The target was the uDENN domain of human DENN domain-containing protein 10. The site combined a loop-rich surface, a neighboring strand and one face of a helix, and the binder was a nanobody.

Target sequence: MAAAEVADTQLMLGVGLIEKDTNGEVLWVWCYPSTTATLRNLLLRKCCLTDENKLLHPFVFGQYRRTWFYITTIEVPDSSILKKVTHFSIVLTAKDFNPEKYAAFTRILCRMYLKHGSPVKMMESYIAVLTKGICQSEEN

Starting nanobody: EVQLVESGGGVVQPGGSLRLSCAASGFTISNNAMYWYRQAAGIERELIASITRSGKANYVDSVKGRFTISRDNSENTMYLQMNSLRAEDTGLYYCAALVFYIDSERDSLDFYWGQGTLVTVSS

Folding the sequences together gives this model.
Amino acid sequence: MAAAEVADTQLMLGVGLIEKDTNGEVLWVWCYPSTTATLRNLLLRKCCLTDENKLLHPFVFGQYRRTWFYITTIEVPDSSILKKVTHFSIVLTAKDFNPEKYAAFTRILCRMYLKHGSPVKMMESYIAVLTKGICQSEEN
Amino acid sequence: EVQLVESGGGVVQPGGSLRLSCAASGFTISNNAMYWYRQAAGIERELIASITRSGKANYVDSVKGRFTISRDNSENTMYLQMNSLRAEDTGLYYCAALVFYIDSERDSLDFYWGQGTLVTVSS
Repeated sequence: MAAAEVADTQLMLGVGLIEKDTNGEVLWVWCYPSTTATLRNLLLRKCCLTDENKLLHPFVFGQYRRTWFYITTIEVPDSSILKKVTHFSIVLTAKDFNPEKYAAFTRILCRMYLKHGSPVKMMESYIAVLTKGICQSEEN
Repeated sequence: EVQLVESGGGVVQPGGSLRLSCAASGFTISNNAMYWYRQAAGIERELIASITRSGKANYVDSVKGRFTISRDNSENTMYLQMNSLRAEDTGLYYCAALVFYIDSERDSLDFYWGQGTLVTVSS
């Protein structure tokens, strides 16, 4: 517990992007680092994008084995640069239970993706937090 | 400033109806997904209904067929029509929105809640 507090950013395990396109196709677009098909399939089910008869949850979280997952899902607004995507989910995995922290952080990543339309820029923001212990996108 | 204000709660007998309102200011409801949550005593808030920007509504199974979301864009107000109310529907009802801003003064994506309106279903 004390070691986890000292290395707070080392609690995050990974981040990924799931998209629903204008044809209704739902796909993992990208994840860092790569992970198992079992976990990817679980997270596809938990993001609630594959069944149009279910509620579209803006934020869900849960635990699989020793890994906590946090999923923020966005319906893409008309003002966004993203034109071929109707919805996307940002998935974050972590060692710890902290839904308020990770809801806020995944919203920052969503904002970066809505603004830039670039998974690369979103990943750069994630990595910057991992290496510097600060969120560079909170003021940008 | 984004604000959401719920109204229309009250005491009603089982089988009765209520219509809740969610008046929004500081953003346009037709540009955002909107949500209804409820919270019974001793339980965490649960999402019960959602409506997309295009107007597609979805509901949790326990209210499907009984509750209907609608909105009036000219009044910037969302509604929840609740019919065939049951004792288990008792609780605080919240509207919510996830609002995206990008302009010269704001660059944000934040989740906003109202104060809630109390619905009591008792015989």

Residues are numbered sequentially along each chain, not by an antibody scheme. Initially, the binder's CDR2 lay against the target's loop around Glu52 and its Glu75 to Asp78 segment, while CDR3 covered the target helix from Arg107 to Lys115. Structures and outcomes alike were computed, with each effect judged by scoring the predicted interface and nothing measured in a laboratory.

## Trial 1: L109F

Leu109 in CDR3 rested against target Ile74, Arg107, Cys110 and Leu114. With L109F, predicted binding was far weaker. No reliable pose emerged, suggesting that this largely nonpolar patch suited leucine better than a larger, rigid ring.

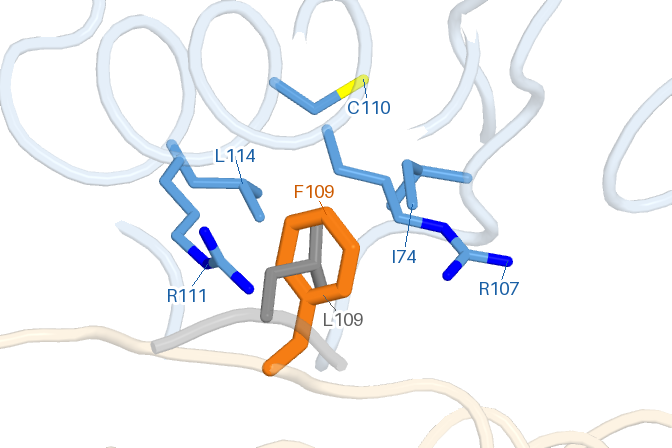
L109F near target Ile74, Cys110 and Leu114, with the old side chain gray, the new one orange and target residues blue. Only one of the repeated predictions is pictured each time, with dashes for its possible hydrogen bonds; the text goes by what most predictions agree on, which may be fewer bonds.

## Trial 2: T52R/N58S/S108Y/L109F

L109F returned with changes at binder Thr52, which touched target Glu75, Asn58, which lined target Glu52 to Leu55, and Ser108, which grazed target Arg111. The combination was disfavored by the calculation. Arg52 and Ser58 hydrogen-bonded to the target's loop backbone, and Tyr108 made no lasting contact. Phe109 met the helix but missed target Ile74, one possible cause of the decline.

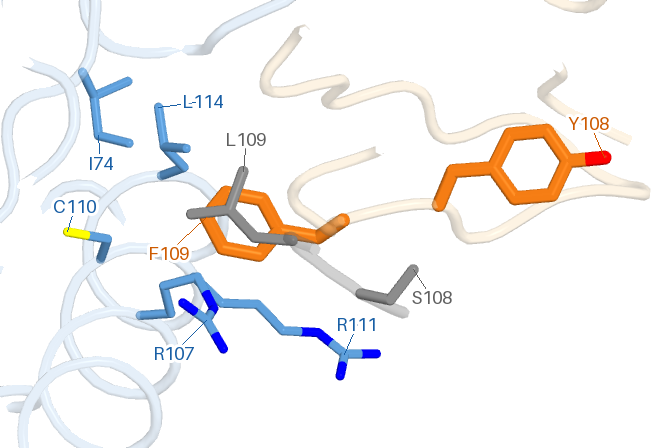
L109F and S108Y with target Ile74, Arg107, Arg111 and Leu114.

## Trial 3: Y35M

Tyr35 in CDR1 sat against target Pro58. Y35M was predicted to impair binding severely, and the binder could not be placed with confidence. Aromatic rings stack well on proline, and flexible methionine probably offered a poor substitute.

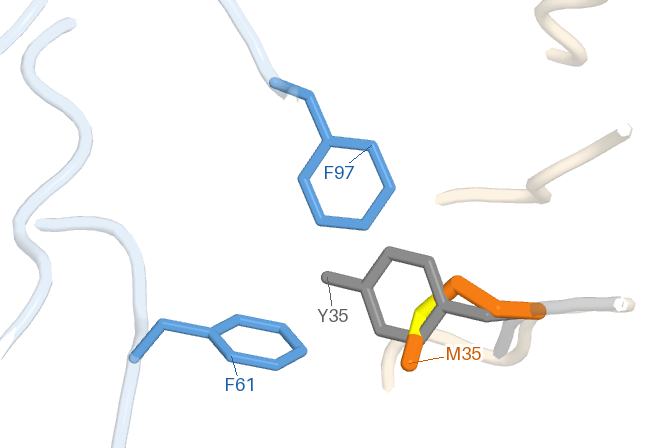
Y35M near target Phe61 and Phe97, with the old binder laid onto the new pose.

## Trial 4: T52R/I102K

Thr52 in CDR2 contacted target Glu75, and Ile102 in CDR3 contacted target Lys115. Changing both was predicted to strengthen binding greatly, and this design became the running best. Arg52 reached target Glu52 and Leu56 and hydrogen-bonded to the backbone of target Lys54. Lys102 only brushed target Ser79, and binder Asp107 lost its salt bridge to target Arg111. The longer reach at position 52 seemed the likelier explanation, although this trial did not separate the changes.

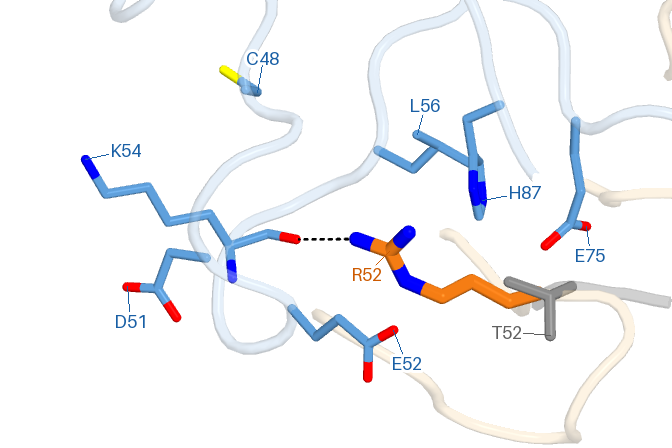
T52R with target Glu52, Lys54, Leu56 and Glu75.

## Trial 5: N31S/F100Y/D103G/R106G

In CDR3, Phe100 lay against target Pro77 and Leu114, while Asp103 and Arg106 had no stable partners. Asn31 in CDR1 grazed target Pro77 and Asp78. Predicted binding was stronger with the four changes, and all were carried forward. Tyr100 kept the ring's contacts and added target Ser80, Ser31 remained peripheral, and neither glycine engaged the target. The added contact or a more flexible CDR3 may have helped, but no single change could be credited.

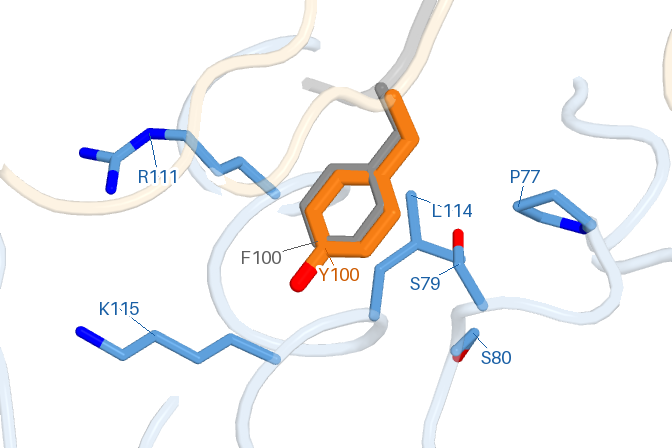
F100Y with target Pro77, Ser80 and Leu114.

## Trial 6: R52Y/R53H/L109V/D110W

Binder Arg52 hydrogen-bonded to the target's loop backbone, and Arg53 formed a salt bridge with target Asp78. In CDR3, Leu109 spanned target Ile74 and the helix, while Asp110 skimmed target Arg107. The variant was far inferior by the score and had no dependable pose. Altering three well-connected residues together probably removed too much of the interface.

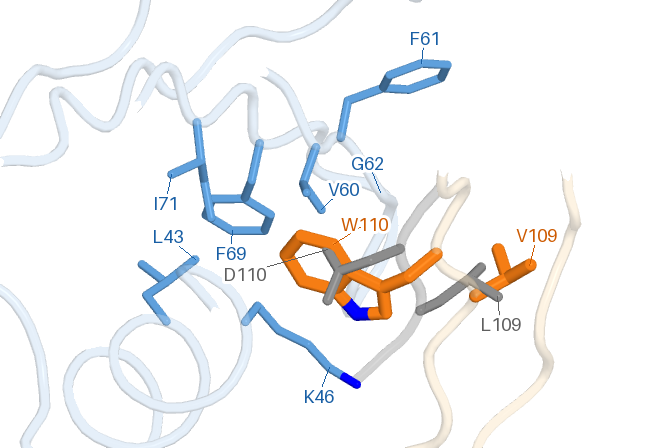
D110W and L109V near target Leu43, Phe61 and Phe69, with the old binder laid onto the new pose.

## Trial 7: A33Y

Ala33 in CDR1 touched target Glu75 and bonded to it through the backbone. The calculation strongly disfavored A33Y. Tyr33 still touched Glu75 but lost that bond, instead engaging target Leu56, from which binder Ser50 lost a hydrogen bond and Arg52 its packing. The bulky ring appeared to crowd out its neighbors.

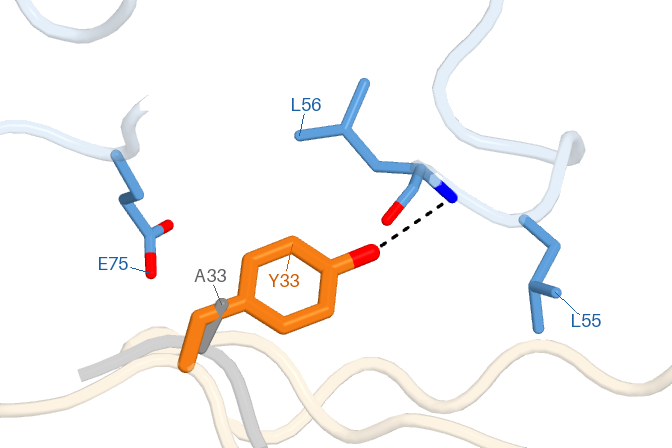
A33Y with target Leu55, Leu56 and Glu75.

## Trial 8: R52L/R53K/Y101L/F111M

Binder Arg52 contacted target Glu52, Lys54 and Leu56, and Arg53 held target Glu75, Val76 and Asp78. In CDR3, Phe111 met target Pro58, while Tyr101 had no steady partner. Predicted binding was essentially unchanged, so the running best was retained. Lys53 and Met111 reproduced their predecessors' contacts, and Leu101 stayed unengaged. Leu52 gave up the hydrogen bonds but lay against target Leu56 and Glu75, suggesting that nonpolar packing could serve at this position.

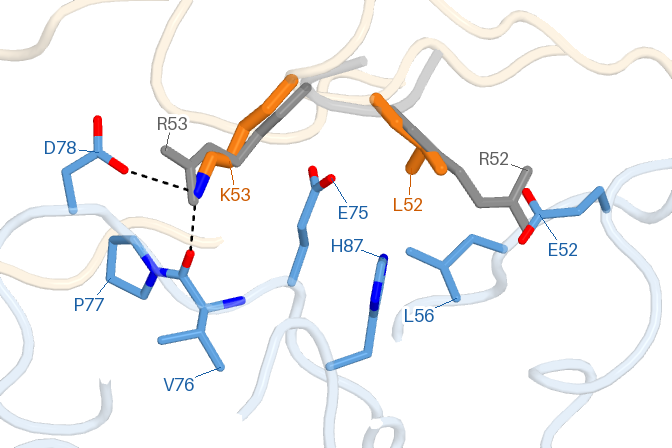
R53K and R52L with target Leu56, Glu75 and Asp78.

## Trial 9: R52S/K102P

These changes replaced binder Arg52, which spanned the target loop to Leu56, and Lys102, by then hydrogen-bonded to the backbone of target Ser79. They were predicted to weaken binding sharply. Ser52 scarcely reached target Glu75, Pro102 touched Ser79, and binder Ala33, Ser50 and Asn58 each lost a hydrogen bond. Serine was probably too short to reach Leu56, though proline may also have constrained CDR3.

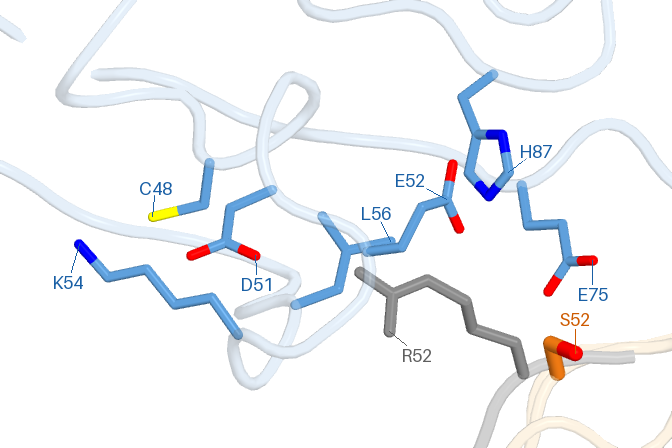
R52S with target Glu52, Lys54, Leu56 and Glu75.

## Trial 10: K102I

K102I restored the original CDR3 residue in place of the lysine bonded to target Ser79. The calculation showed no clear preference, and lysine stayed. Ile102 rested on Ser79, and binder Asp107 gained a salt bridge to target Lys115. This neutral reversal implied that T52R had supplied most of the gain in trial 4.

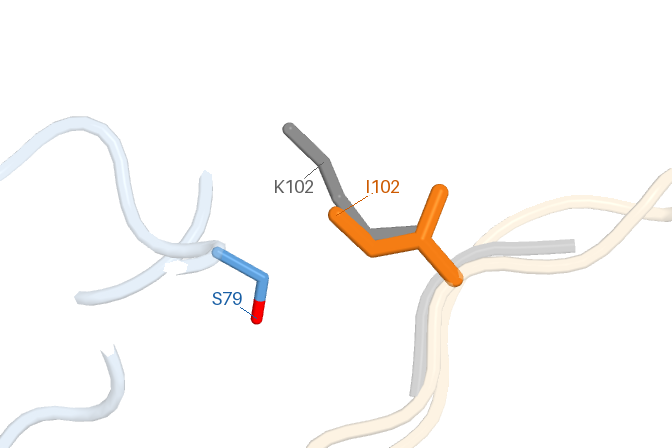
K102I beside target Ser79.

## Trial 11: Y35F

Y35F removed the hydroxyl from the binder ring that lay on target Pro58. Predicted binding remained about the same, and the change was not kept. Phe35 contacted target Pro58 and Leu56, while binder Ala33 lost its bond to target Glu75. Taken with Y35M, this pointed to the ring as the useful feature.

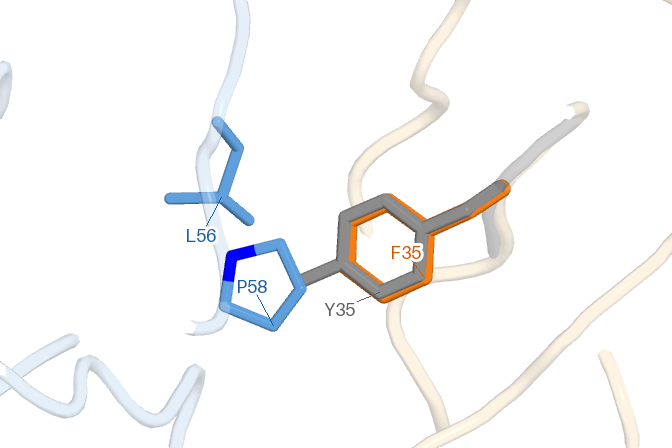
Y35F with target Leu56 and Pro58.

## Trial 12: L98M

Leu98 in CDR3 was in contact with target Ile74. L98M was slightly superior by the score and entered the running best. Met98 retained Ile74 and also reached target Arg107, while binder Asp107 gained a salt bridge to target Lys115. The longer, unbranched side chain may have filled the space between strand and helix a little better.

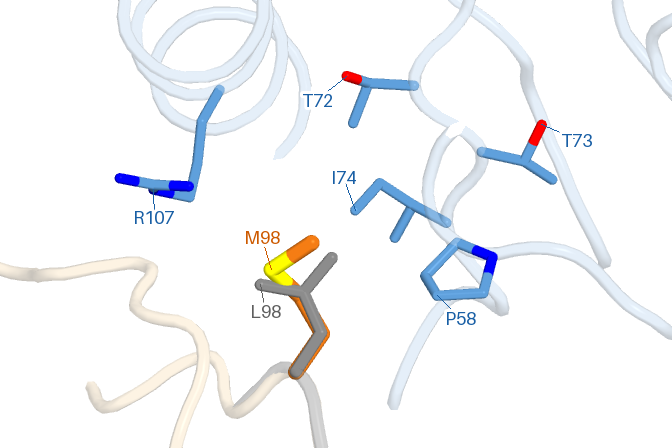
L98M with target Pro58, Ile74 and Arg107.

## Trial 13: R53K/Y59S/K102Y/D107Q

Binder Arg53 paired with target Asp78, and binder Asp107 with target Arg111 and Lys115. Tyr59 in CDR2 grazed target Leu55, and Lys102 touched target Ser79. Together, the changes were predicted to impair binding. Lys53 and Ser59 preserved the old contacts, but Tyr102 disengaged. Gln107 lost both salt bridges, although it touched Lys115 and made a backbone hydrogen bond to target Glu139. Removing the negative charge beside the basic helix was a plausible cause, though it was not tested alone.

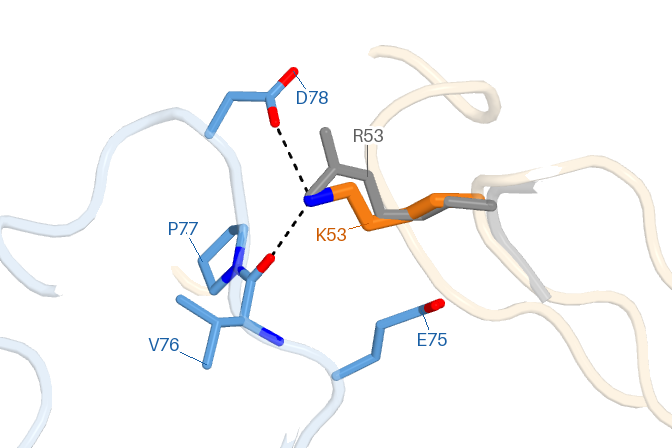
R53K with target Glu75, Val76, Pro77 and Asp78.

## Trial 14: Y35I

Y35I put a branched aliphatic side chain where binder Tyr35 met target Pro58. Predicted binding was much weaker, with no convincing pose. As with methionine, hydrophobicity alone seemed unable to replace a flat aromatic face.

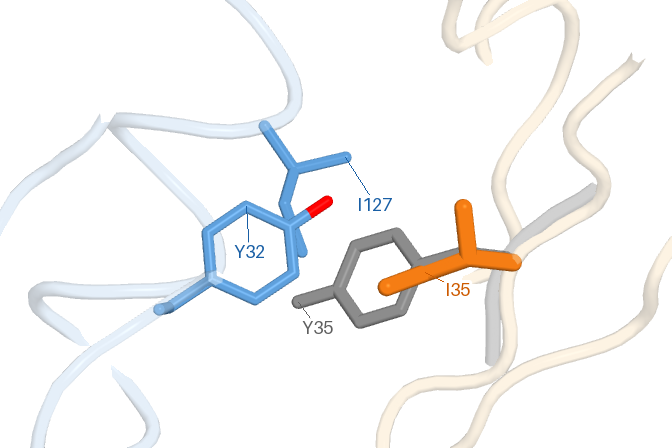
Y35I near target Tyr32 and Ile127, with the old binder laid onto the new pose.

## Trial 15: A33K/D107W

Binder Ala33 sat against target Glu75, and binder Asp107 formed salt bridges with target Arg111 and Lys115. The pair of changes was heavily disfavored by the calculation, leaving the binder's position uncertain. Lysine may have been too large despite the nearby acid, and tryptophan could not maintain the charge pairing. Either could have been responsible.

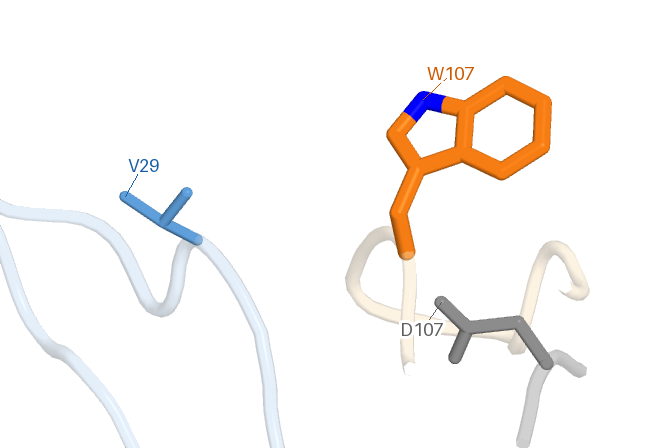
D107W near target Val29, with the old binder laid onto the new pose.

## Trial 16: S50Y/R53T

In CDR2, Ser50 hydrogen-bonded to the backbone of target Leu56, and Arg53 engaged target Glu75, Val76 and Asp78. This variant was far inferior to the running best by the score, and no trustworthy pose was found. Tyrosine may have overfilled a tight position, while short, neutral threonine could not form the salt bridge to Asp78.

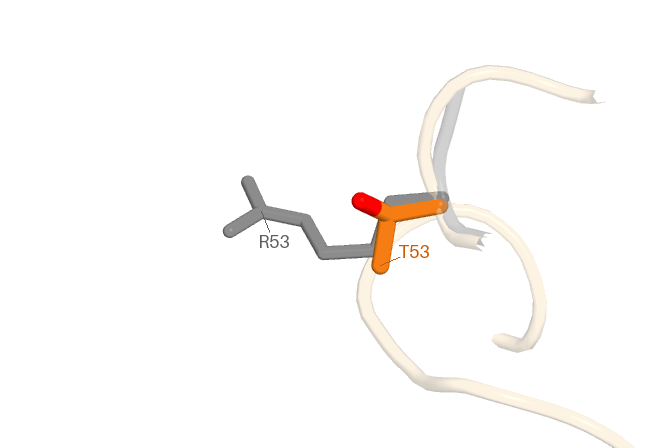
R53T, with the old binder laid onto the new pose and no target residue close enough to be drawn.

## Trial 17: Y100L

Tyr100 in CDR3 lay across target Pro77, Ser80 and Leu114. Y100L was predicted to weaken binding greatly. Leu100 only skimmed Pro77 and Leu114, binder Ala33 parted from target Glu75, and binder Arg52 came near the like charge of target Lys20. A broad ring was probably needed to span this surface and keep the binder seated.

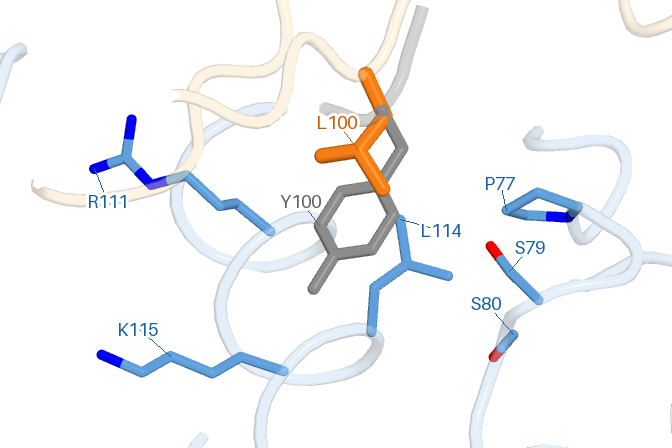
Y100L with target Pro77, Ser80 and Leu114.

## Trial 18: A33R/Y100L/S108L/L109F

Binder Ala33 met target Glu75, Tyr100 and Leu109 shared target Leu114 among their partners, and Ser108 brushed target Arg111. With all four changed, predicted binding was far weaker and the pose was unresolved. Y100L, L109F and a large residue at position 33 had each been disfavored alone, so several causes were likely.

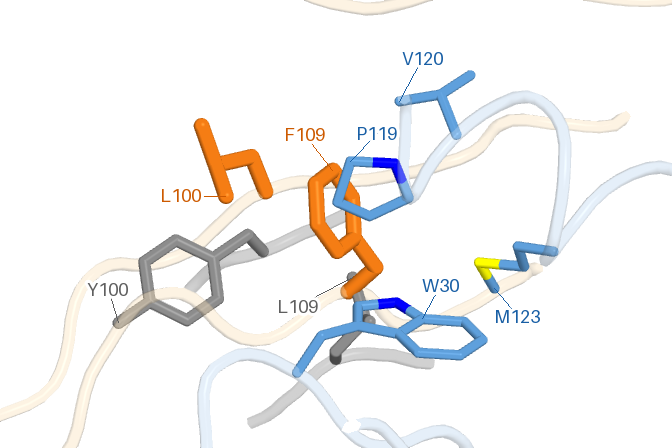
L109F and Y100L near target Trp30, Pro119 and Met123, with the old binder laid onto the new pose.

## The final design

The overall best design came from trial 12 and carried N31S/T52R/L98M/F100Y/I102K/D103G/R106G. Its predicted binding was far stronger than that of the starting nanobody, and its interface was modelled with confidence.

Final sequence: EVQLVESGGGVVQPGGSLRLSCAASGFTISSNAMYWYRQAAGIERELIASIRRSGKANYVDSVKGRFTISRDNSENTMYLQMNSLRAEDTGLYYCAAMVYYKGSEGDSLDFYWGQGTLVTVSS

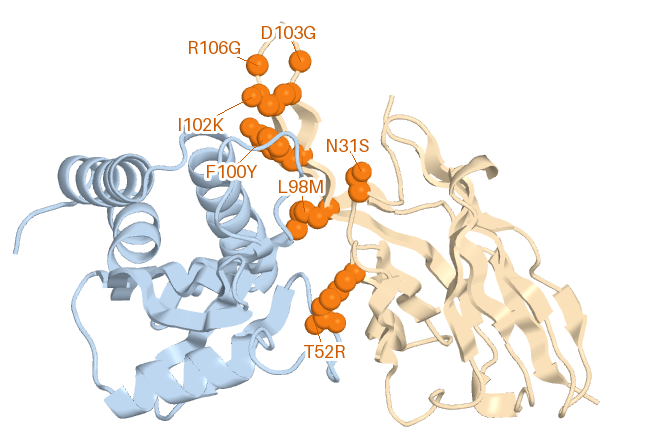
The final complex, with the target pale blue, the binder pale orange and side chains that differ from the start as orange spheres.

Against this target, the predictions favored aromatic rings at binder position 35, on target Pro58, and at position 100, across target Pro77 and Leu114. Binder position 52 appeared to need enough length to reach target Leu56: arginine did so while bonding to the loop backbone, and leucine was tolerated alongside other changes. Near target Ile74 and the helix, leucine was preferred at binder position 109 and methionine, slightly, at 98.

Charge matching also appeared favorable, although the evidence came from combined changes: arginine or lysine at binder position 53 for target Asp78, and aspartate at binder position 107 for target Arg111 and Lys115. Small residues seemed best at binder position 33 and, less certainly, 50, whereas 102 accepted lysine or isoleucine. The predictions argued against adding bulk at those small positions, shortening the side chain at 52, placing phenylalanine at 109, or exchanging the rings at 35 and 100 for aliphatic side chains.